# A minibinder against a Prevotella LuxR-family regulator

The binder covers a surface near the C-terminus of a LuxR-family transcriptional regulator from an unclassified Prevotella. A polar loop leads into a largely hydrophobic helix, followed by a tail of mixed character. Every structure and binding outcome here is a computed prediction, with nothing measured.

Target: MKTISILVLTTSPFLNAGIRNMISSVGAKCDIVSSIEFLERKLSHNTPDLAIIDPLLADKSTVDIIKHYCPVVGLAITQLPEITESLFDATIGIYDGASKWKSLLANAKKDRDNSDEGHDLTPREVEVVRGIVKGLSNKQIASDINVSVNTVTTHRRNIAAKLDIHSAAGLTIYAIVKKIVSLDEFSSSDLL

Starting binder: SEEEKERRGYKLLQAFEKVIKENYDFFSKKEKEYFRMGLELLREKYGFPPFKEDYEELFKYLDQ

The binder has 64 residues, and every higher residue number below belongs to the target. Each round is compared with the current lead, the best design so far.

## The tail and the edges of the site

Round 1. What is the binding verdict on Leu12→Met + Lys30→Asn + Glu44→Asp?

Result: Favorable, with stronger binding predicted; this becomes the current lead. Leu12 only grazes target Phe186, Ser187 and Ser188, whereas the longer, flexible Met settles against them. Asn30 keeps the contact with Asp164 and adds a hydrogen bond to the Leu163 backbone. Either could help. Position 44 stays clear of the target.

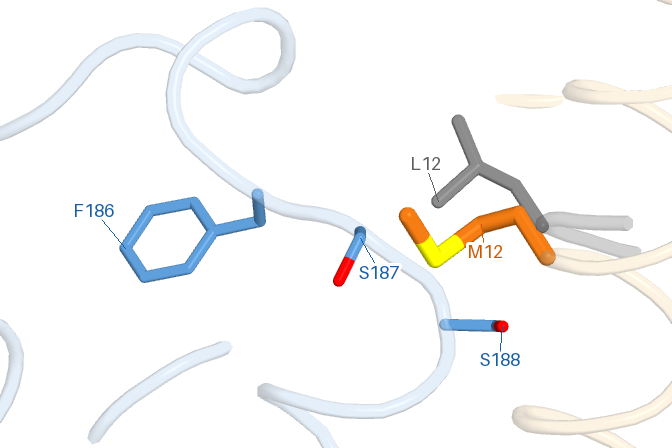
Leu12→Met beside Phe186, Ser187 and Ser188, with the old side chain gray, the new one orange and target residues blue. In every panel, a dashed line is a polar contact in that particular model; only those that persist from model to model count as bonds in the text.

Round 2. How should Ala15→Gly + Val19→Gly compare with the current lead?

Result: Binding is likely much impaired, and the lead stands. Ala15 rests against target Ser188, Leu191 and Leu192, and Val19 against Leu191. The glycines hardly reach the tail, and may also loosen the binder's first helix.

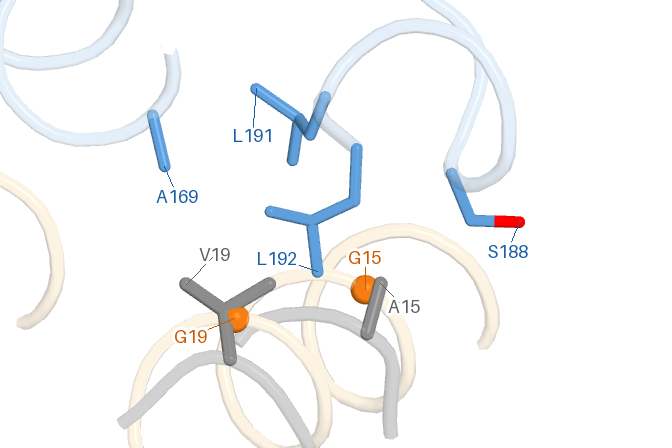
Ala15→Gly + Val19→Gly near target Ala169, Ser188, Leu191 and Leu192.

Round 3. Is Leu41→Val + Pro50→Ser likely to harm binding?

Result: No, it is likely beneficial, and both replacements are kept. Leu41 lies against target Ile176 and Val177, while the shorter Val only brushes Ile176 and Leu183. Binder Lys45 gains contact with Leu183, and position 50 stays off the interface. These contacts do not clearly explain the gain.

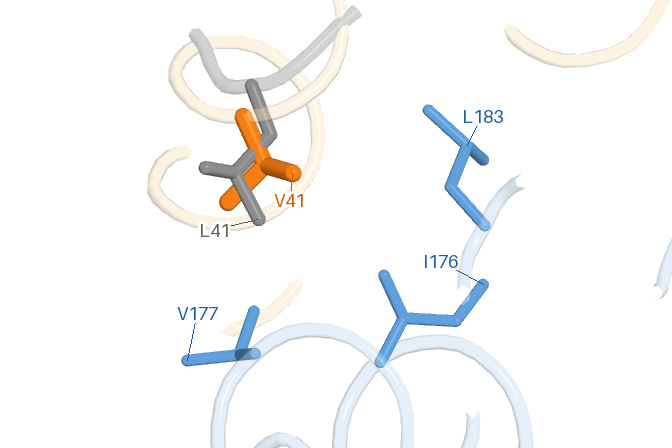
Leu41→Val near target Ile176, Val177 and Leu183.

Round 4. Does Met12→Tyr + Glu31→Leu + Tyr46→Trp improve recognition of the target?

Result: No, predicted recognition worsens sharply, and the set is dropped. The variant has no reliable modeled placement. In the lead, Met12 and Tyr46 meet the target's tail around Leu183, where larger rings may not fit. Glu31 hydrogen-bonds to His166 and Ser167, which a Leu side chain cannot do.

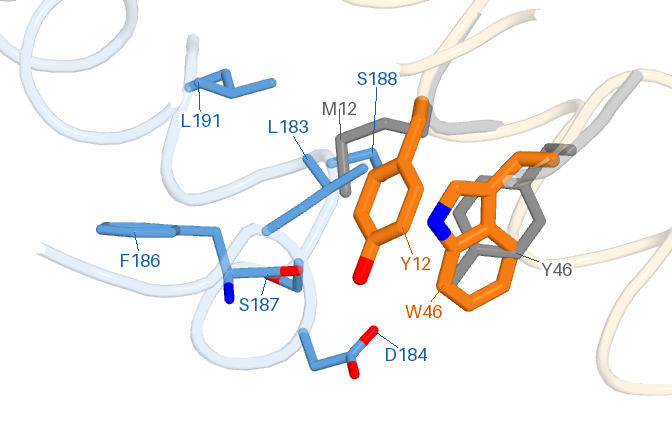
Met12→Tyr + Tyr46→Trp laid onto the earlier pose, near target Leu183, Asp184, Phe186, Ser187, Ser188 and Leu191.

## Around the Asp164 loop

Round 5. Does Asn30→Phe + Met37→Ala improve binding?

Result: No, predicted binding is far worse, so neither is kept. Phe30 still touches target Asp164 but loses the hydrogen bond to Leu163. Ala37 still meets Val177, with much less side chain to bury. Either change could be costly.

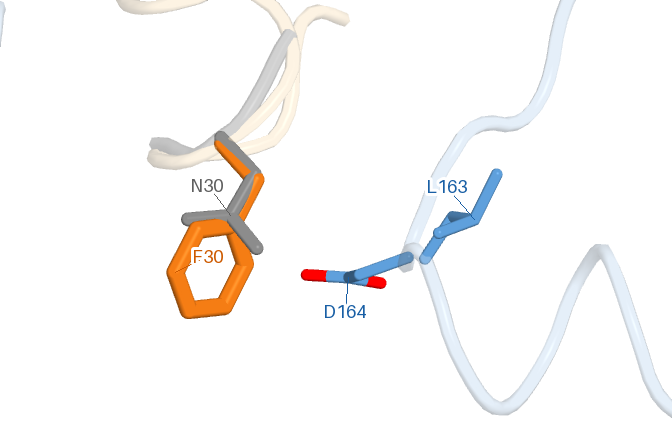
Asn30→Phe near target Leu163 and Asp164, with the old binder laid onto the new pose.

Round 6. What is the verdict on Ser28→Thr + Phe51→Met?

Result: Indifferent, with no real change predicted; the lead stays. Thr28 retains a hydroxyl and the hydrogen bond to the target's Asp164 backbone, and adds some packing there. Position 51 remains off the interface. Binder Leu42 replaces Lys45 against Leu183, and Tyr46 gains a hydrogen bond to Asp184.

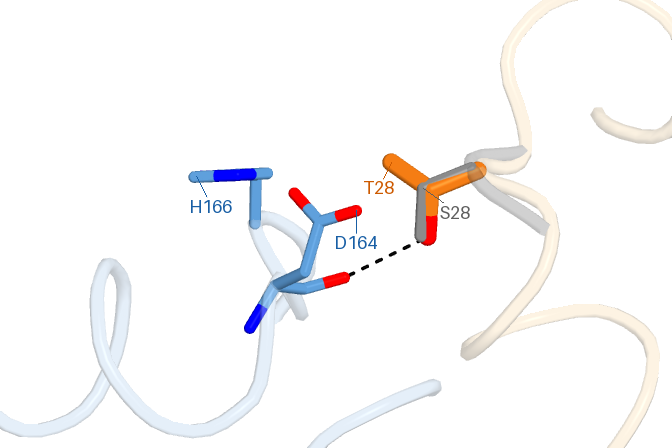
Ser28→Thr near target Asp164 and His166.

Round 7. What outcome is expected for Asn30→Ser + Leu42→Glu?

Result: Binding is likely far weaker, and the pair is discarded. No dependable pose emerges. Ser may be too short to reproduce Asn30's bond to target Leu163. Glu42 puts a charge where Leu lightly touches the hydrophobic Leu183.

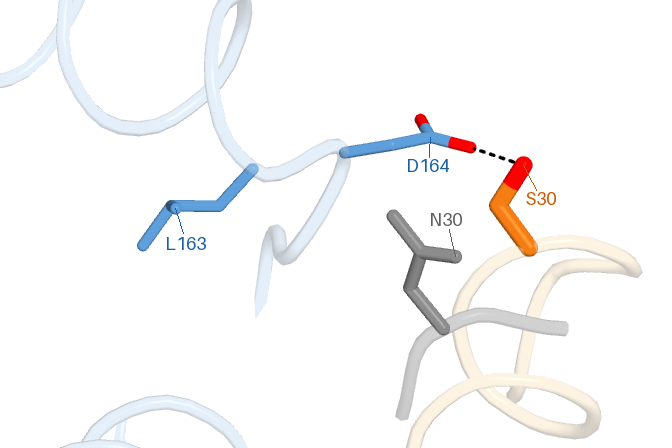
Asn30→Ser near target Leu163 and Asp164.

Round 8. Is Ser28→Gly + Leu42→Ala likely to be harmful?

Result: Yes, likely very harmful, so the lead is unchanged. Gly28 loses the hydrogen bond to target Asp164, and binder Asn30 and Met12 also shed contacts, although Tyr46 gains a bond to Asp184. Ala42 skims Leu183 as Leu did, so any cost there may lie in the binder's own packing.

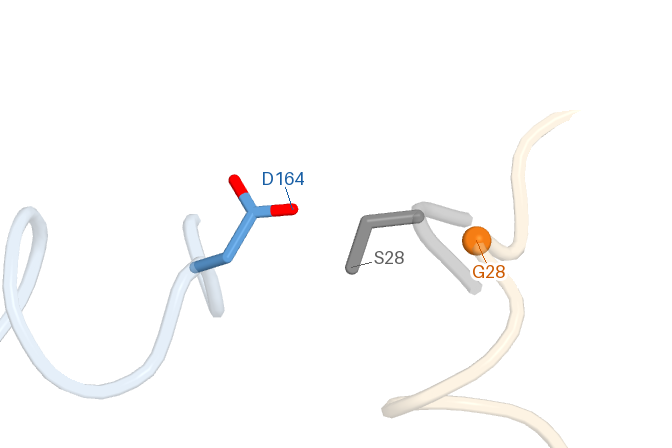
Ser28→Gly beside target Asp164.

Round 9. Does Lys11→Ile + Glu31→Leu give better recognition?

Result: No, modeled recognition falls steeply, and both are dropped. The binder finds no convincing placement. Lys11 makes only glancing contact with target Ser188, while Glu31 lies against Ile165 and bonds to His166 and Ser167. Leu31 also appears in round 4, making it the likelier culprit, though it is never tested alone.

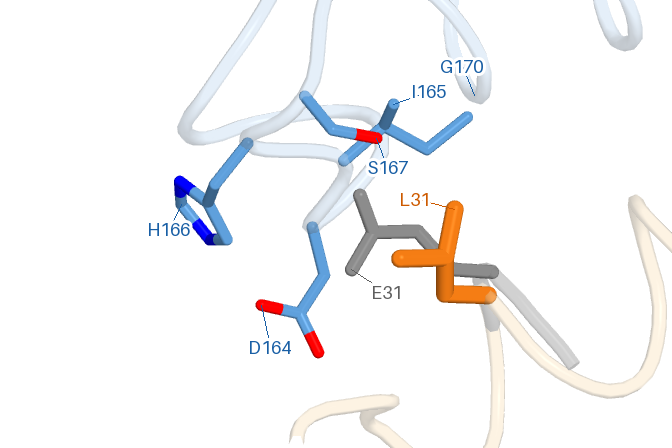
Glu31→Leu laid onto the earlier pose, near target Asp164, Ile165, His166, Ser167 and Gly170.

Round 10. Does Phe27→Ser + Asn30→Lys + Gly38→Phe improve binding?

Result: No, predicted binding is much worse, and the lead holds. Position 27 loses its faint contact with target Ser167, and Lys30 bonds to the backbone of Lys162 instead of Leu163. Phe38 presses on Ile173 and Ile176, where Gly took up almost no room. Its bulk may displace the helix, since binder Glu31 loses its backbone hydrogen bonds and Phe35 leaves Ala169.

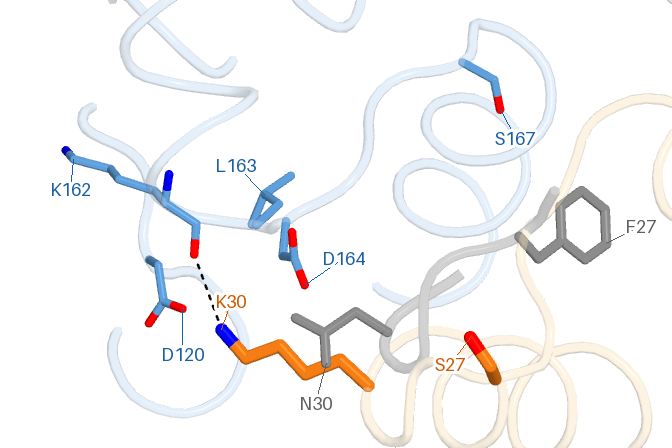
Asn30→Lys + Phe27→Ser near target Asp120, Lys162, Leu163, Asp164 and Ser167.

## The central helix and the neighboring tail

Round 11. What is the verdict on Glu33→Lys + Phe35→Trp?

Result: Favorable, with tighter binding predicted; this is the new lead. Trp35 covers target Ala169, Gly170 and Ile173, as Phe did, and the small Ala and Gly plausibly leave room for its broader ring. Position 33 makes no lasting target contact. The gain comes even though Glu31 loses its bonds to Ser167 and Asn30 its packing against Asp164.

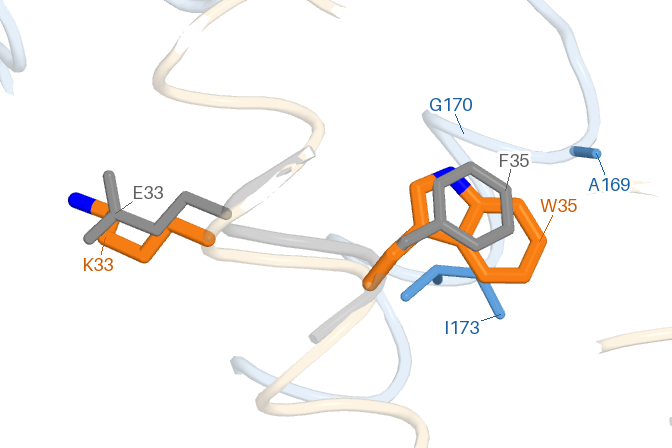
Phe35→Trp + Glu33→Lys, with target Ala169, Gly170 and Ile173.

Round 12. How should Met12→Ala + Tyr46→Asp compare with the current lead?

Result: Binding is likely severely impaired, and neither is carried forward. Ala12 no longer reaches target Ser187 and Ser188, and Asp46 gives up Tyr's contact with Leu183. Binder Arg8 loses its backbone hydrogen bonds and Lys45 leaves Leu183, suggesting a wider loss of grip on the tail.

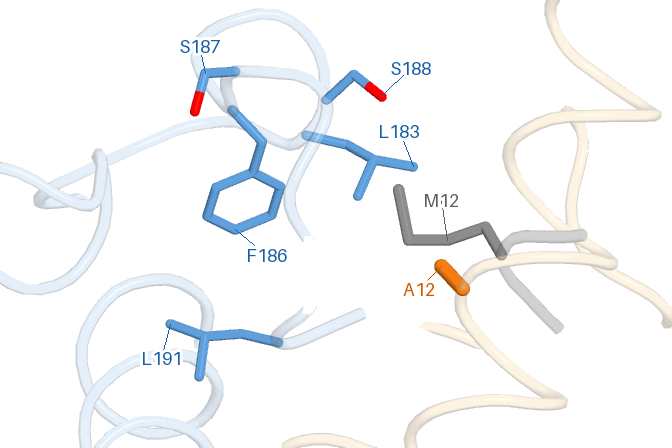
Met12→Ala near target Leu183, Phe186, Ser187, Ser188 and Leu191.

Round 13. Is Lys18→Leu + Trp35→Met likely to hurt binding?

Result: Yes, it is likely harmful, so the lead remains. Leu18 touches target Leu192 just as Lys did. Met35 keeps Ala169 and Ile173 but leaves Gly170, consistent with a flat ring suiting this patch. Glu31's bonds to Ser167 and Asn30's packing return without making up the loss.

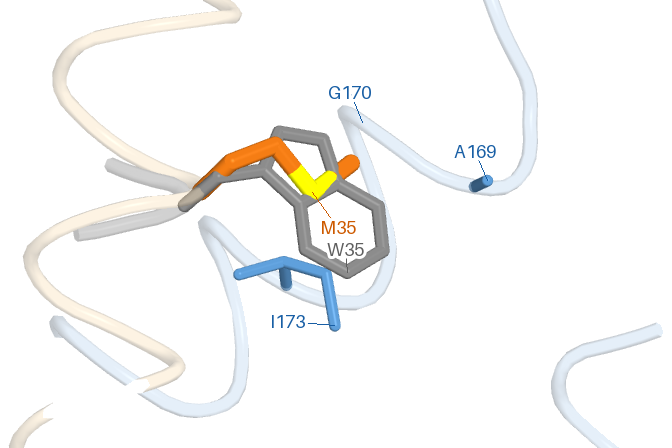
Trp35→Met over target Ala169, Gly170 and Ile173.

Round 14. Does Val19→Ile + Arg36→His + Arg43→Lys enhance recognition?

Result: No, predicted recognition is essentially unaffected, and the set is not adopted. Ile19 firms up light contacts with target Ala169, Leu191 and Leu192. His36 newly reaches target Ile65 and Tyr69, while position 43 stays clear. Binder Tyr46 leaves Leu183, perhaps offsetting the added packing.

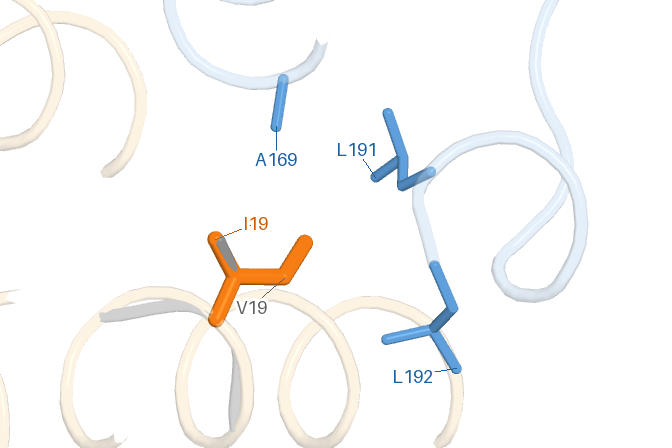
Val19→Ile near target Ala169, Leu191 and Leu192, with the old binder laid onto the new pose.

Round 15. Does Ala15→Leu + Val41→Ser improve binding?

Result: No, binding is predicted to be far worse, and both are set aside. Leu15 trades target Ser188 for Phe186 and Leu191, and Ser41 loses the light touch on Ile176. Binder Met12 and Phe16 gain contact with Phe186, but Arg8 loses its backbone hydrogen bonds. The bulkier Leu may push the tail out of position.

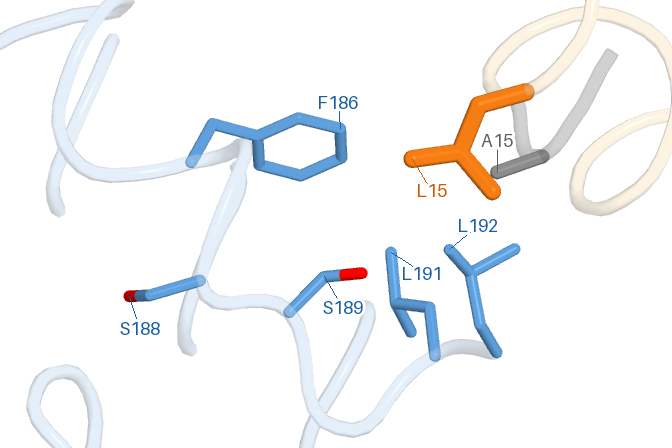
Ala15→Leu near target Phe186, Ser188, Ser189, Leu191 and Leu192.

Round 16. What is the verdict on Lys11→Asn + Arg36→His?

Result: Indifferent, with about the same binding expected; the lead stays. Asn11 grazes target Ser188 as Lys did, and His36 forms no lasting target contact this time. Both positions appear peripheral.

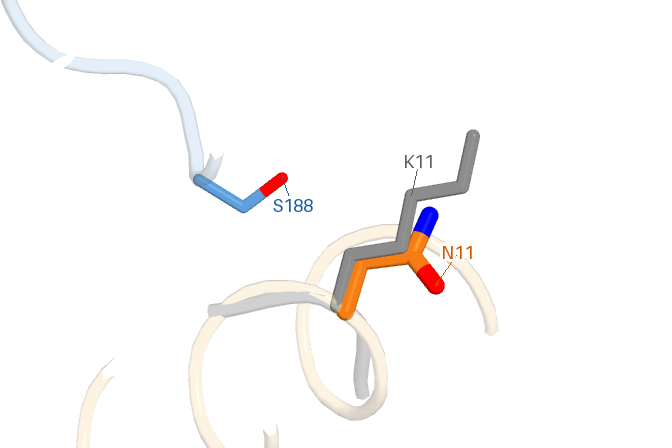
Lys11→Asn beside target Ser188.

## The whole interface

The best design is the one from round 11, with a confidently modeled interface and far better predicted binding than the start. It carries Leu12→Met + Lys30→Asn + Glu33→Lys + Phe35→Trp + Leu41→Val + Glu44→Asp + Pro50→Ser.

Final binder: SEEEKERRGYKMLQAFEKVIKENYDFFSKNEKKYWRMGLEVLRDKYGFPSFKEDYEELFKYLDQ

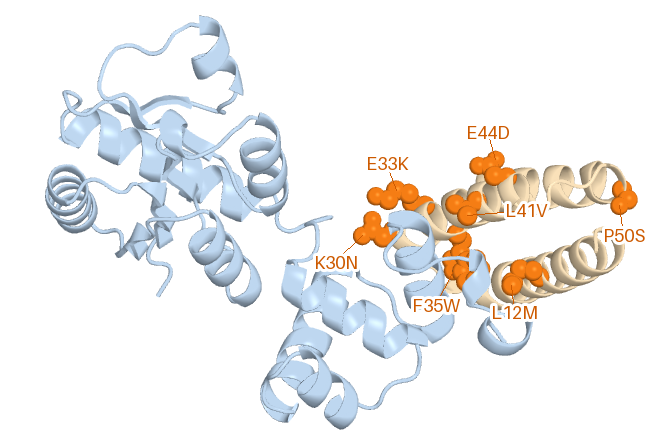
The final complex, with the target pale blue, the binder pale orange and side chains that differ from the start as orange spheres.

Because replacements come in groups, preferences at single positions are inferences. On the target's central helix, the predictions favor hydrophobic cover: a broad aromatic at binder position 35 over Ala169, Gly170 and Ile173, with Phe16 on Ile173 and Tyr34 and Met37 on Val177.

At the loop, they favor polar side chains that bond to the target's backbone: Ser or Thr at 28 for Asp164, Asn at 30 for Leu163, and Glu at 31 for His166.

Along the tail, they favor flexible Met at 12, small Ala at 15, Val or Ile at 19, and Tyr46 against Leu183. Arg8 bonds to the target's backbone there, and Lys45 forms a salt bridge with Asp184.

The predictions argue against glycine at 15, 19 or 28, extra bulk at 15 or 38, hydrophobic replacements at 30 or 31, and acidic side chains at 42 or 46, near target Leu183.